Biochemist: The target is a bacterial transcription regulator, a PadR N-terminal domain-containing protein.

Target sequence: MADNKTPDYTTEQYWSSLANQSLIRFFILKALKDKDLHGYLLIEEVSQLSGEFCKPSESTLYPALNQMLKAGLIQKTASEVKTRKTYRITAEGKIAFKAAAKVWNEVIPKIQRSAIL

Starting minibinder: GPSMYELARELVRRGMPIEAAHVVFDYGFLLYQYESGSPEERRRIEAEIEEGKRNVREVIRAS

Predicted structure:
């Protein structure tokens, strides 16, 4: 869909979408850190880990998965069932996870302190 | 219309085996890659698209 609409910056929906885009790749790496998962179960794990904040949709999950595959942070693995696509974190993905975790550990407390209504 | 991810979730909600959701999810991702890919990428995955389409039809017929 070609979208010519200007975002409505005054909505929670806009800011949630932006935050989700920033966080979903981190939660994908977290979900795959210790286990291989099929894509559907990966979505469920991302949703659970994020407390439902990163509620995957086609517009957020598939682009993130594709970007991370192309960047070499995750890879597809052959399962016993050749028609099933499972994902595994790579060595580069583990490095990326650690870097992202450090950034979030630093930034999140600062955001919490600033989010006073 | 509903997305392939939404269909996968609905199949699970209706009590279908998780493999049905896997089949539908994979097809949706193939469609995304096809739409977003170069002409060369599209050619590479055309056979997978056709296989995925058949697999989804089978799952839906079984539901």
């Amino acid at each position: 869909m070609a979208d010519n609409k200007t975002p409505d910056y005054t909505t929670e929906q806009y800011w949630s979408s932006l935050a989700n885009q920033s966080l979903i790749r981190f939660f994908i790496l977290k979900a795959l850190k210790d286990k291989d998962l099929h894509g559907y179960l990966l979505i469920e794990e991302v949703s659970q880990l994020s407390g439902e904040f990163c509620k995957p949709s086609e517009s957020t999950l598939y682009p993130a998965l594709n970007q991370m595959l192309k960047a070499g942070l995750i890879q597809k693995t052959a399962s016993e069932v050749k028609t099933r696509k499972t994902y595994r974190i790579t060595a580069e993905g583990k490095i990326a996870f650690k870097a992202a975790a450090k950034v979030w550990n630093e930034v999140i407390p600062k955001i919490q302190r600033s989010a006073i209504l | 219309g509903p997305s392939m991810y939404e269909l996968a979730r609905e199949l699970v909600r209706r009590g279908m085996p998780i493999e049905a959701a896997h089949v539908v999810f994979d097809y949706g991702f193939l469609l995304y890659q096809y739409e977003s890919g170069s002409p060369e990428e599209r050619r590479r995955i055309e056979a997978e698209i056709e296989e995925g389409k058949r697999n989804v039809r089978e799952v839906i017929r079984a539901s």

Every structure and binding outcome here is a prediction, with no measured affinity behind it.

What happens with Ile18→Met and Gly28→Trp in the binder?

Structural biologist: Computed binding goes down sharply. Both positions lie in helix 2. Met18 keeps isoleucine's contact with the target's Tyr40 but loses Leu41, while Trp28 rests against target Tyr62, which glycine only grazed. Binder Phe25 loses its backbone hydrogen bond to Tyr62, so the bulky ring may disturb its neighbors, though either mutation could be responsible.

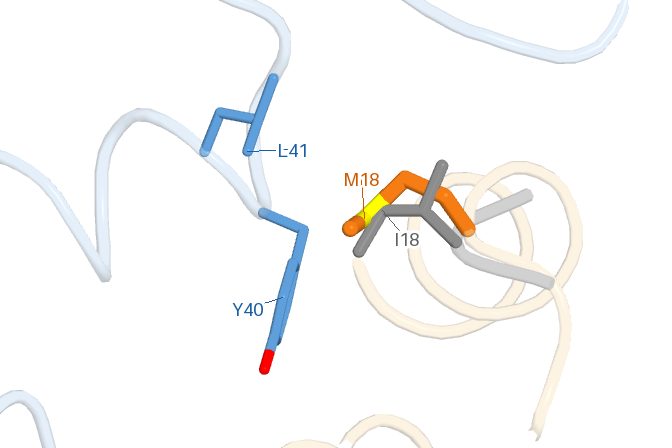
Ile18→Met beside target Tyr40 and Leu41, with the old side chain gray, the new one orange and target residues blue. Dashes in these pictures mark polar contacts in a single prediction; a bond that most other predictions lack is treated as absent in the text.

Biochemist: What about His22→Asn with Gly28→Gln?

Structural biologist: That design scores below the parent sequence. In helix 2, Asn22 stays against the target's His38 and trades contact with Leu41 for hydrogen bonds to the backbone of Gly39 and Tyr40. Gln28 hydrogen-bonds to target Tyr62, while binder Ser3 and Met4 let go of target Glu58. The new polar bonds may not repay the cost of shedding water.

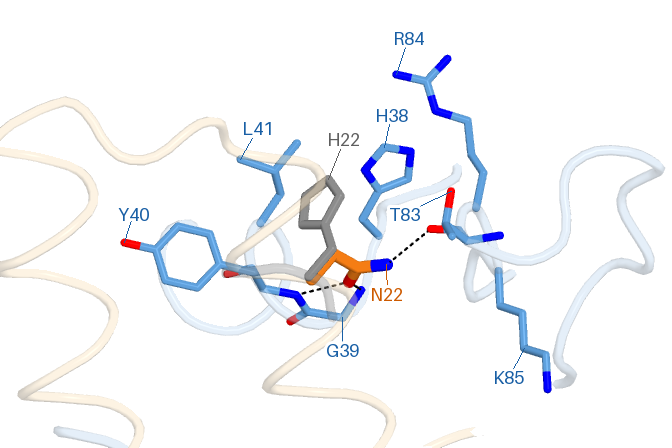
His22→Asn among target residues including His38, Gly39, Tyr40 and Leu41.

Biochemist: And Ser3→Thr with Tyr5→Arg, near the binder's N-terminus?

Structural biologist: The pair is computed to be unfavorable. Tyr5, in helix 1, lay against the target's Tyr40 and Ile43, whereas arginine only brushes Glu58. Thr3 also loses serine's contact with target Glu58. Giving up nonpolar packing for so little is a plausible cost.

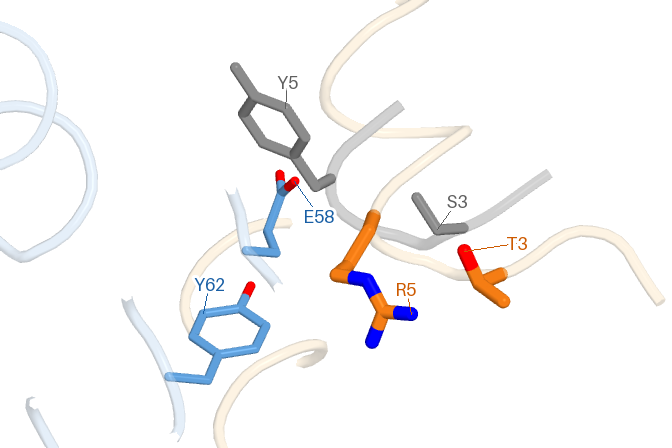
Tyr5→Arg and Ser3→Thr near target Glu58 and Tyr62, with the old binder laid onto the new pose.

Biochemist: How do Glu19→Pro and Glu51→Leu fare?

Structural biologist: They are predicted to be deleterious. Pro19 still touches the target's Arg84 but cannot make glutamate's salt bridge, and proline may also strain helix 2. Position 51, in helix 3, has no lasting target contact before or after.

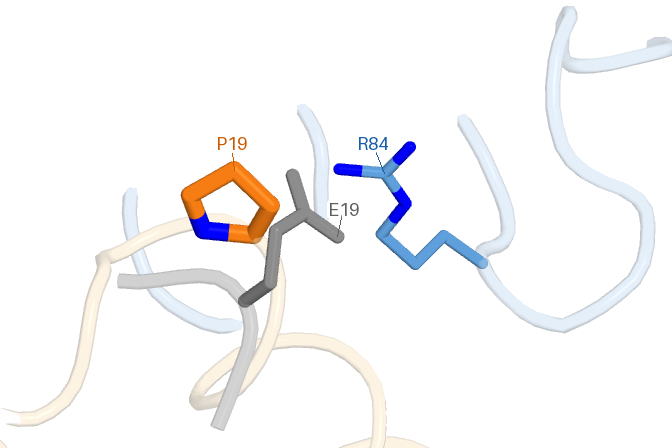
Glu19→Pro beside target Arg84.

Biochemist: Suppose the mutations are Glu19→Asp and Gln33→Lys.

Structural biologist: The design scores far below the parent sequence. In the parent, Glu19 pairs with the target's Arg84 and Gln33 hydrogen-bonds to its Asn66. Aspartate has a shorter reach, and lysine replaces a neutral amide with a charge, so both links could suffer. The variant cannot be placed reliably on the target, however, so that is conjecture.

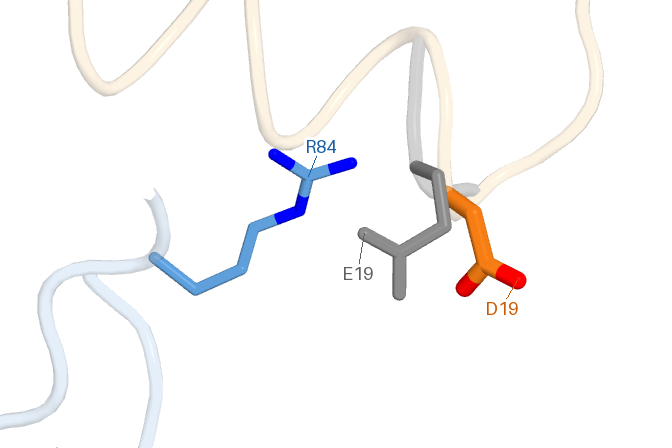
Glu19→Asp near target Arg84, with the variant laid onto the parent's pose.

Biochemist: What do Arg9→Leu and Glu48→Met do?

Structural biologist: Computed binding goes down steeply. Arg9, in helix 1, leaned on the target's Tyr40, though near the like charge of Lys55, and Glu48, in helix 3, formed a salt bridge with target Lys85. Methionine cannot supply that bridge, but the modelled complex is too uncertain to explain the drop.

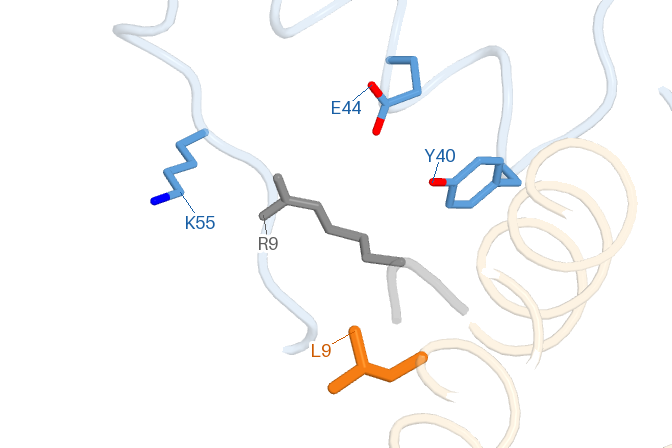
Arg9→Leu near target Tyr40, Glu44 and Lys55, with the variant laid onto the parent's pose.

Biochemist: How about Tyr32→Phe with Val59→Ala?

Structural biologist: Computed binding goes up, and this becomes the parent sequence. Phe32, in helix 2, keeps tyrosine's contacts with the target's Tyr62, Pro63 and Asn66, so the hydroxyl seems dispensable. Ala59, in helix 3, just grazes target Thr83, where valine had no lasting contact. Elsewhere, binder Glu19 and His22 gain hydrogen bonds to target Thr83 and Arg84, respectively, while the binder's N-terminus loosens its hold. The binder may be settling differently, but neither mutation can be credited alone.

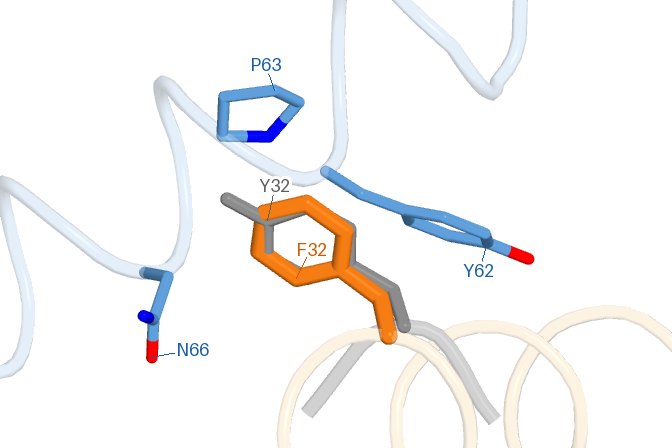
Tyr32→Phe against target Tyr62, Pro63 and Asn66.

Biochemist: On that parent, what comes of Phe25→Ile and Arg44→Trp?

Structural biologist: They are predicted to be strongly deleterious. Phe25, midway along helix 2, nestled among the target's Gly39, Tyr40, Ile43, Glu58, Leu61 and Tyr62, while Arg44 in helix 3 had no stable partner on the target. A smaller, branched isoleucine probably cannot fill the ring's place, though there is no trustworthy pose to check.

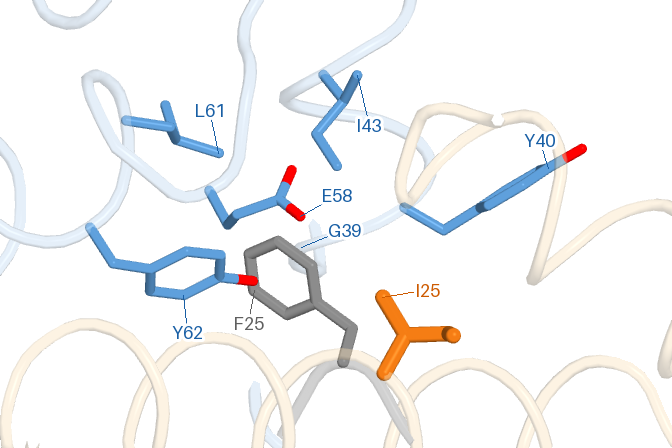
Phe25→Ile among target Gly39, Tyr40, Ile43, Glu58, Leu61 and Tyr62.

Biochemist: And Phe29→Trp together with Asn55→Tyr?

Structural biologist: That design is far inferior by the score. Phe29, in helix 2, lay against the target's Tyr62, Leu65, Asn66 and Leu69, and Asn55, in helix 3, hydrogen-bonded to the backbone of target Lys82. Either larger side chain might crowd its site, but the variant's placement is too doubtful to tell.

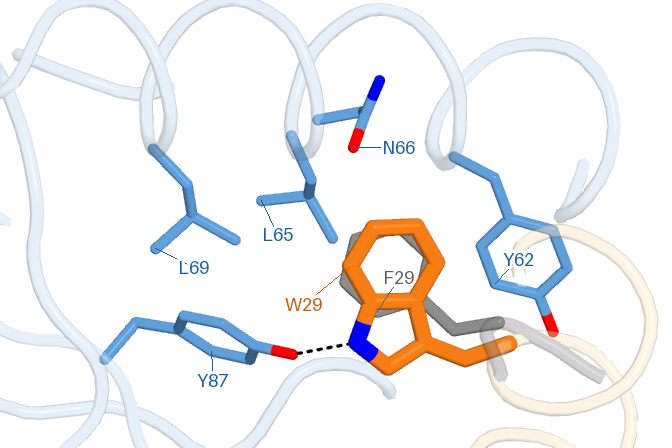
Phe29→Trp near target Tyr62, Leu65, Asn66, Leu69 and Tyr87.

Biochemist: What is the result of Phe29→Asn with Phe32→Trp?

Structural biologist: It is computed to be highly unfavorable. Asn29 still touches the target's Tyr62 and hydrogen-bonds to Asn66, but it loses Leu65 and Leu69. Trp32 meets the same target residues as phenylalanine did. That suggests lost hydrophobic packing at position 29 is the main cost.

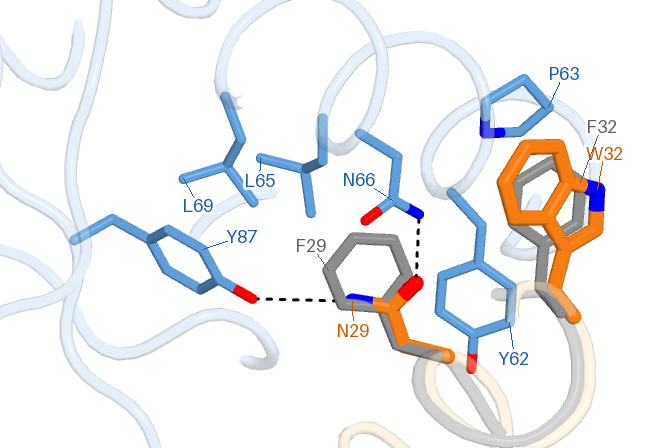
Phe29→Asn and Phe32→Trp with target Tyr62, Pro63, Leu65, Asn66, Leu69 and Tyr87.

Biochemist: Where do Ile18→Glu and Gly28→Arg land?

Structural biologist: The design scores above the parent sequence and takes its place. Where glycine offered almost nothing, Arg28 lies along the target's Tyr62 and forms a salt bridge with Glu58. Its long stem and positive tip seem well matched to a ring beside an acid. Binder Glu41 also gains a salt bridge with target Lys70. Ile18 only skimmed target Arg84 in the outgoing parent, and Glu18 makes no consistent contact, so arginine is the likelier contributor, though it is not tested alone.

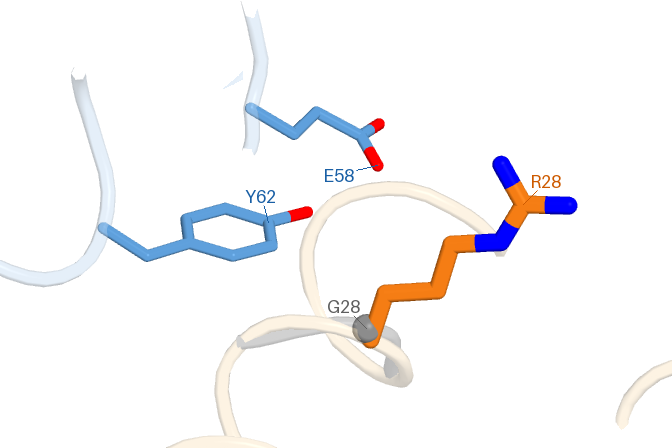
Gly28→Arg beside target Glu58 and Tyr62.

Biochemist: What about Phe25→Leu and Asn55→Arg?

Structural biologist: Computed binding goes down a long way. Leu25 keeps much of the ring's neighborhood but no longer reaches the target's Glu58 or Leu61. Arg55 preserves asparagine's contacts with target Lys82, while binder Glu41 loses its salt bridge. An underfilled site at position 25 would fit the isoleucine design too.

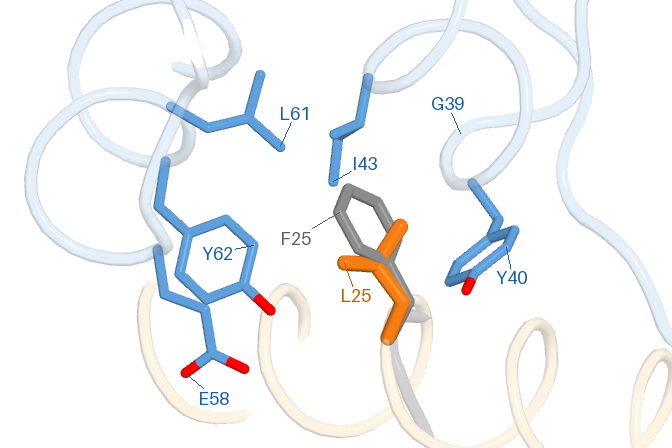
Phe25→Leu among target Gly39, Tyr40, Ile43, Glu58, Leu61 and Tyr62.

Biochemist: How does the binder take Ala21→Val with Ala59→Leu?

Structural biologist: The result is inferior by the score. Val21, in helix 2, touches the target's Tyr40 as alanine did, and Leu59 makes fuller contact with target Thr83. But binder His22 loses its hydrogen bond to target Arg84, and binder Glu41 its bridge to Lys70. The extra bulk may nudge the helices out of position.

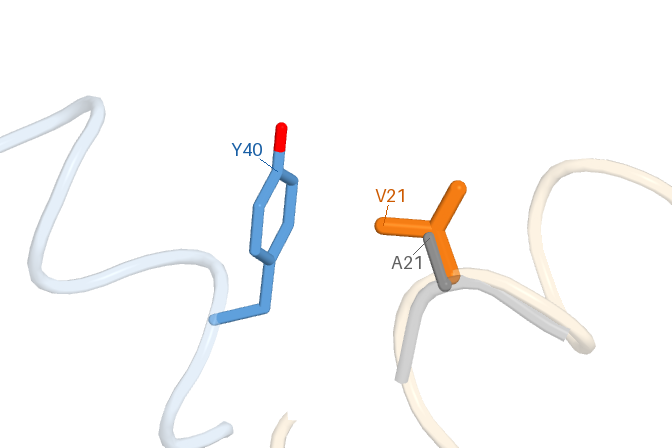
Ala21→Val beside target Tyr40.

Biochemist: And Arg28→Leu plus Phe32→Val?

Structural biologist: This design scores far below the parent sequence. Leu28 still meets the target's Tyr62 but has no charge to pair with Glu58. Val32 keeps target Tyr62 and Asn66 but loses Pro63, and binder Gln33 gives up its hydrogen bond to Asn66. Both the missing charge and the missing ring probably matter.

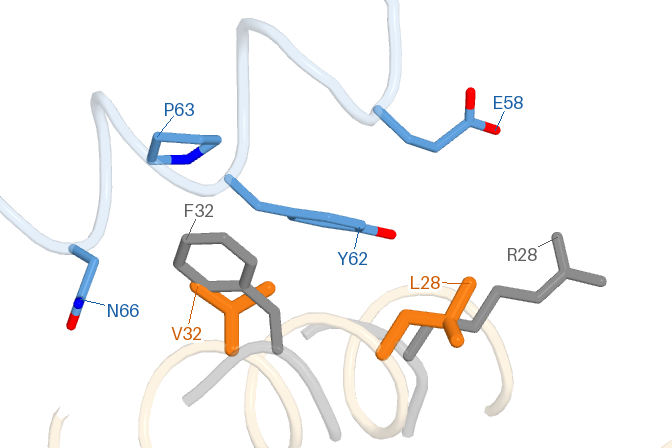
Phe32→Val and Arg28→Leu with target Glu58, Tyr62, Pro63 and Asn66.

Biochemist: What follows from Glu19→Tyr and Val56→Leu?

Structural biologist: Together they are predicted to be markedly deleterious. Tyr19 keeps a hydrogen bond to the target's Thr83 but forfeits the salt bridge with Arg84, which also loses its hydrogen bond to binder His22. In helix 3, Leu56 scarcely reaches target Thr83, where valine sat against it. The hold on this target loop appears to slacken.

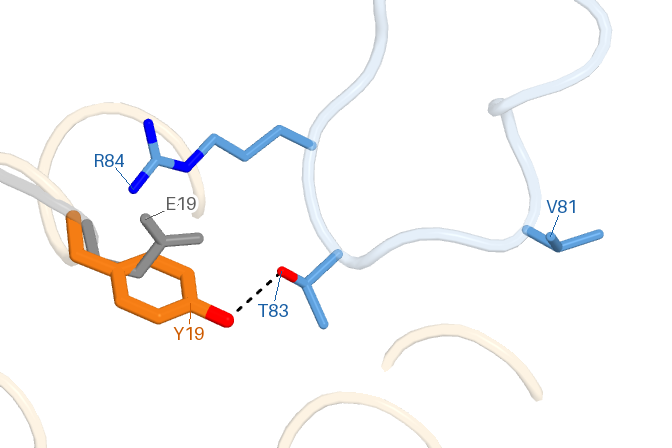
Glu19→Tyr near target Val81, Thr83 and Arg84.

Biochemist: How about Gly37→Ala with Glu46→Leu?

Structural biologist: They are predicted to be about neutral, and the parent sequence stays. Neither position 37, in a loop, nor position 46, in helix 3, engages the target before or after. The bridge from binder Glu41 to target Lys70 disappears here as well, which suggests it matters little.

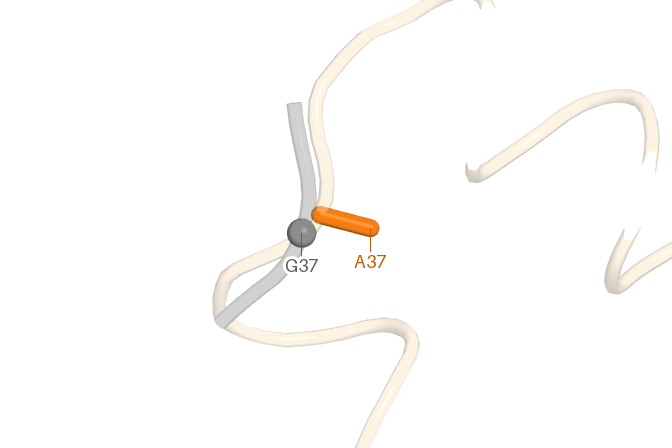
Gly37→Ala, with no target residue close enough to be drawn.

Biochemist: What do His22→Tyr and Gln33→Glu give?

Structural biologist: Computed binding goes down substantially. Tyr22 adds contact with the target's Leu41 but lacks histidine's hydrogen bond to Arg84. Glu33 exchanges the hydrogen bond to target Asn66 for a salt bridge with Lys76. The original polar links may be worth more than their replacements, but the contacts do not clearly explain so large a drop.

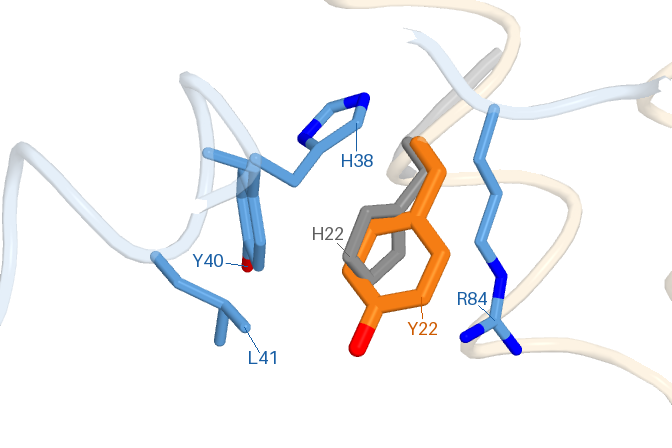
His22→Tyr among target His38, Tyr40, Leu41 and Arg84.

Biochemist: And His22→Ser with Asn55→Glu?

Structural biologist: That pair is computed to be very unfavorable. Ser22 hydrogen-bonds to the backbone of the target's Thr83 but loses His38 and the hydrogen bond to Arg84. Glu55 gains a salt bridge with target Lys85 while losing the bond to the Lys82 backbone, perhaps because a carboxylate cannot donate a hydrogen bond as an amide can.

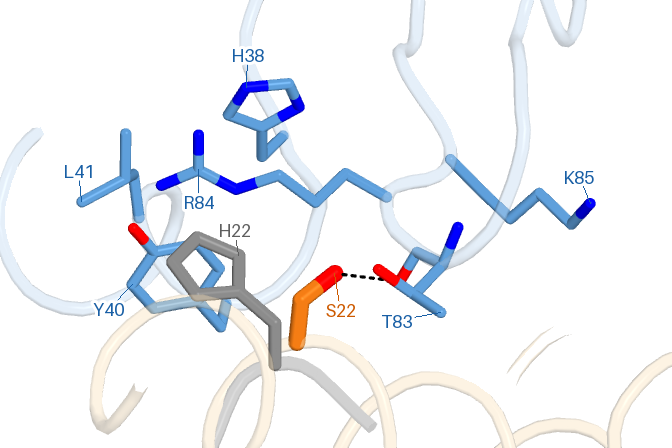
His22→Ser with target residues including His38, Tyr40, Thr83 and Arg84.

Biochemist: What about Glu19→Tyr combined with Asn55→Tyr?

Structural biologist: It is far inferior by the score. The rings spread over the target's loop, Tyr19 against Val81, Thr83 and Arg84, and Tyr55 against Lys82 and Thr83. Yet the salt bridge to target Arg84 is gone, as are the hydrogen bonds from binder His22 to Arg84 and from position 55 to the Lys82 backbone. Broader packing apparently cannot replace these polar links.

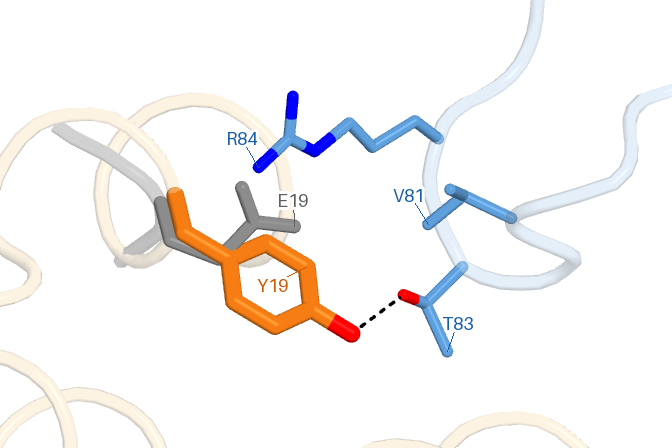
Glu19→Tyr beside target Val81, Thr83 and Arg84.

Biochemist: Which design is best overall, then?

Structural biologist: The one carrying Ile18→Glu, Gly28→Arg, Tyr32→Phe and Val59→Ala. It scores far above the starting minibinder, and its interface is predicted with confidence.

Final sequence: GPSMYELARELVRRGMPEEAAHVVFDYRFLLFQYESGSPEERRRIEAEIEEGKRNVREAIRAS

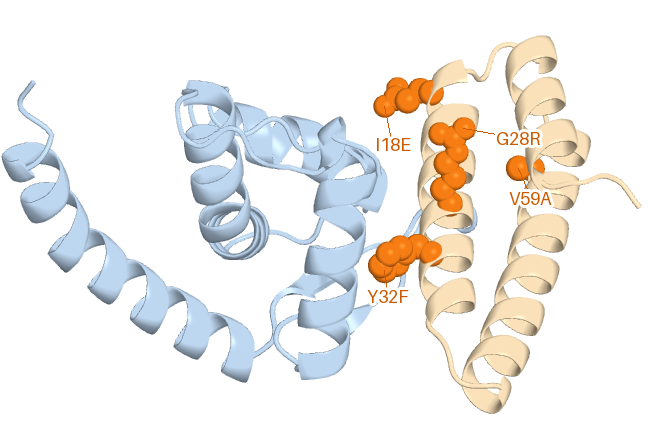
The whole final complex, with the target pale blue, the binder pale orange and the side chains that differ from the start as orange spheres.

Biochemist: What does this target want from a binder?

Structural biologist: The mutations come in pairs, so single-position preferences are inferences, but the predictions favor an interface carried by helix 2, with phenylalanines at its center. Phe25 fills the site around the target's Tyr40, Ile43, Leu61 and Tyr62, Phe29 covers its Leu65 and Leu69, and Phe32 lies over its Tyr62, Pro63 and Asn66.

Around that core, they favor specific polar partners: binder Arg28 for target Glu58, Glu19 and His22 for target Arg84, and Gln33 for target Asn66. From helix 3, Asn55 and Val56 hold the target's loop at Lys82 and Thr83. Small alanines appear to suit binder positions 21 and 59.

The predictions disfavor replacing the phenylalanines with aliphatic or polar side chains or with tryptophan, removing the charges at positions 19 and 28, and trading the hydrogen bonds of His22 and Asn55 for extra bulk or different polar contacts.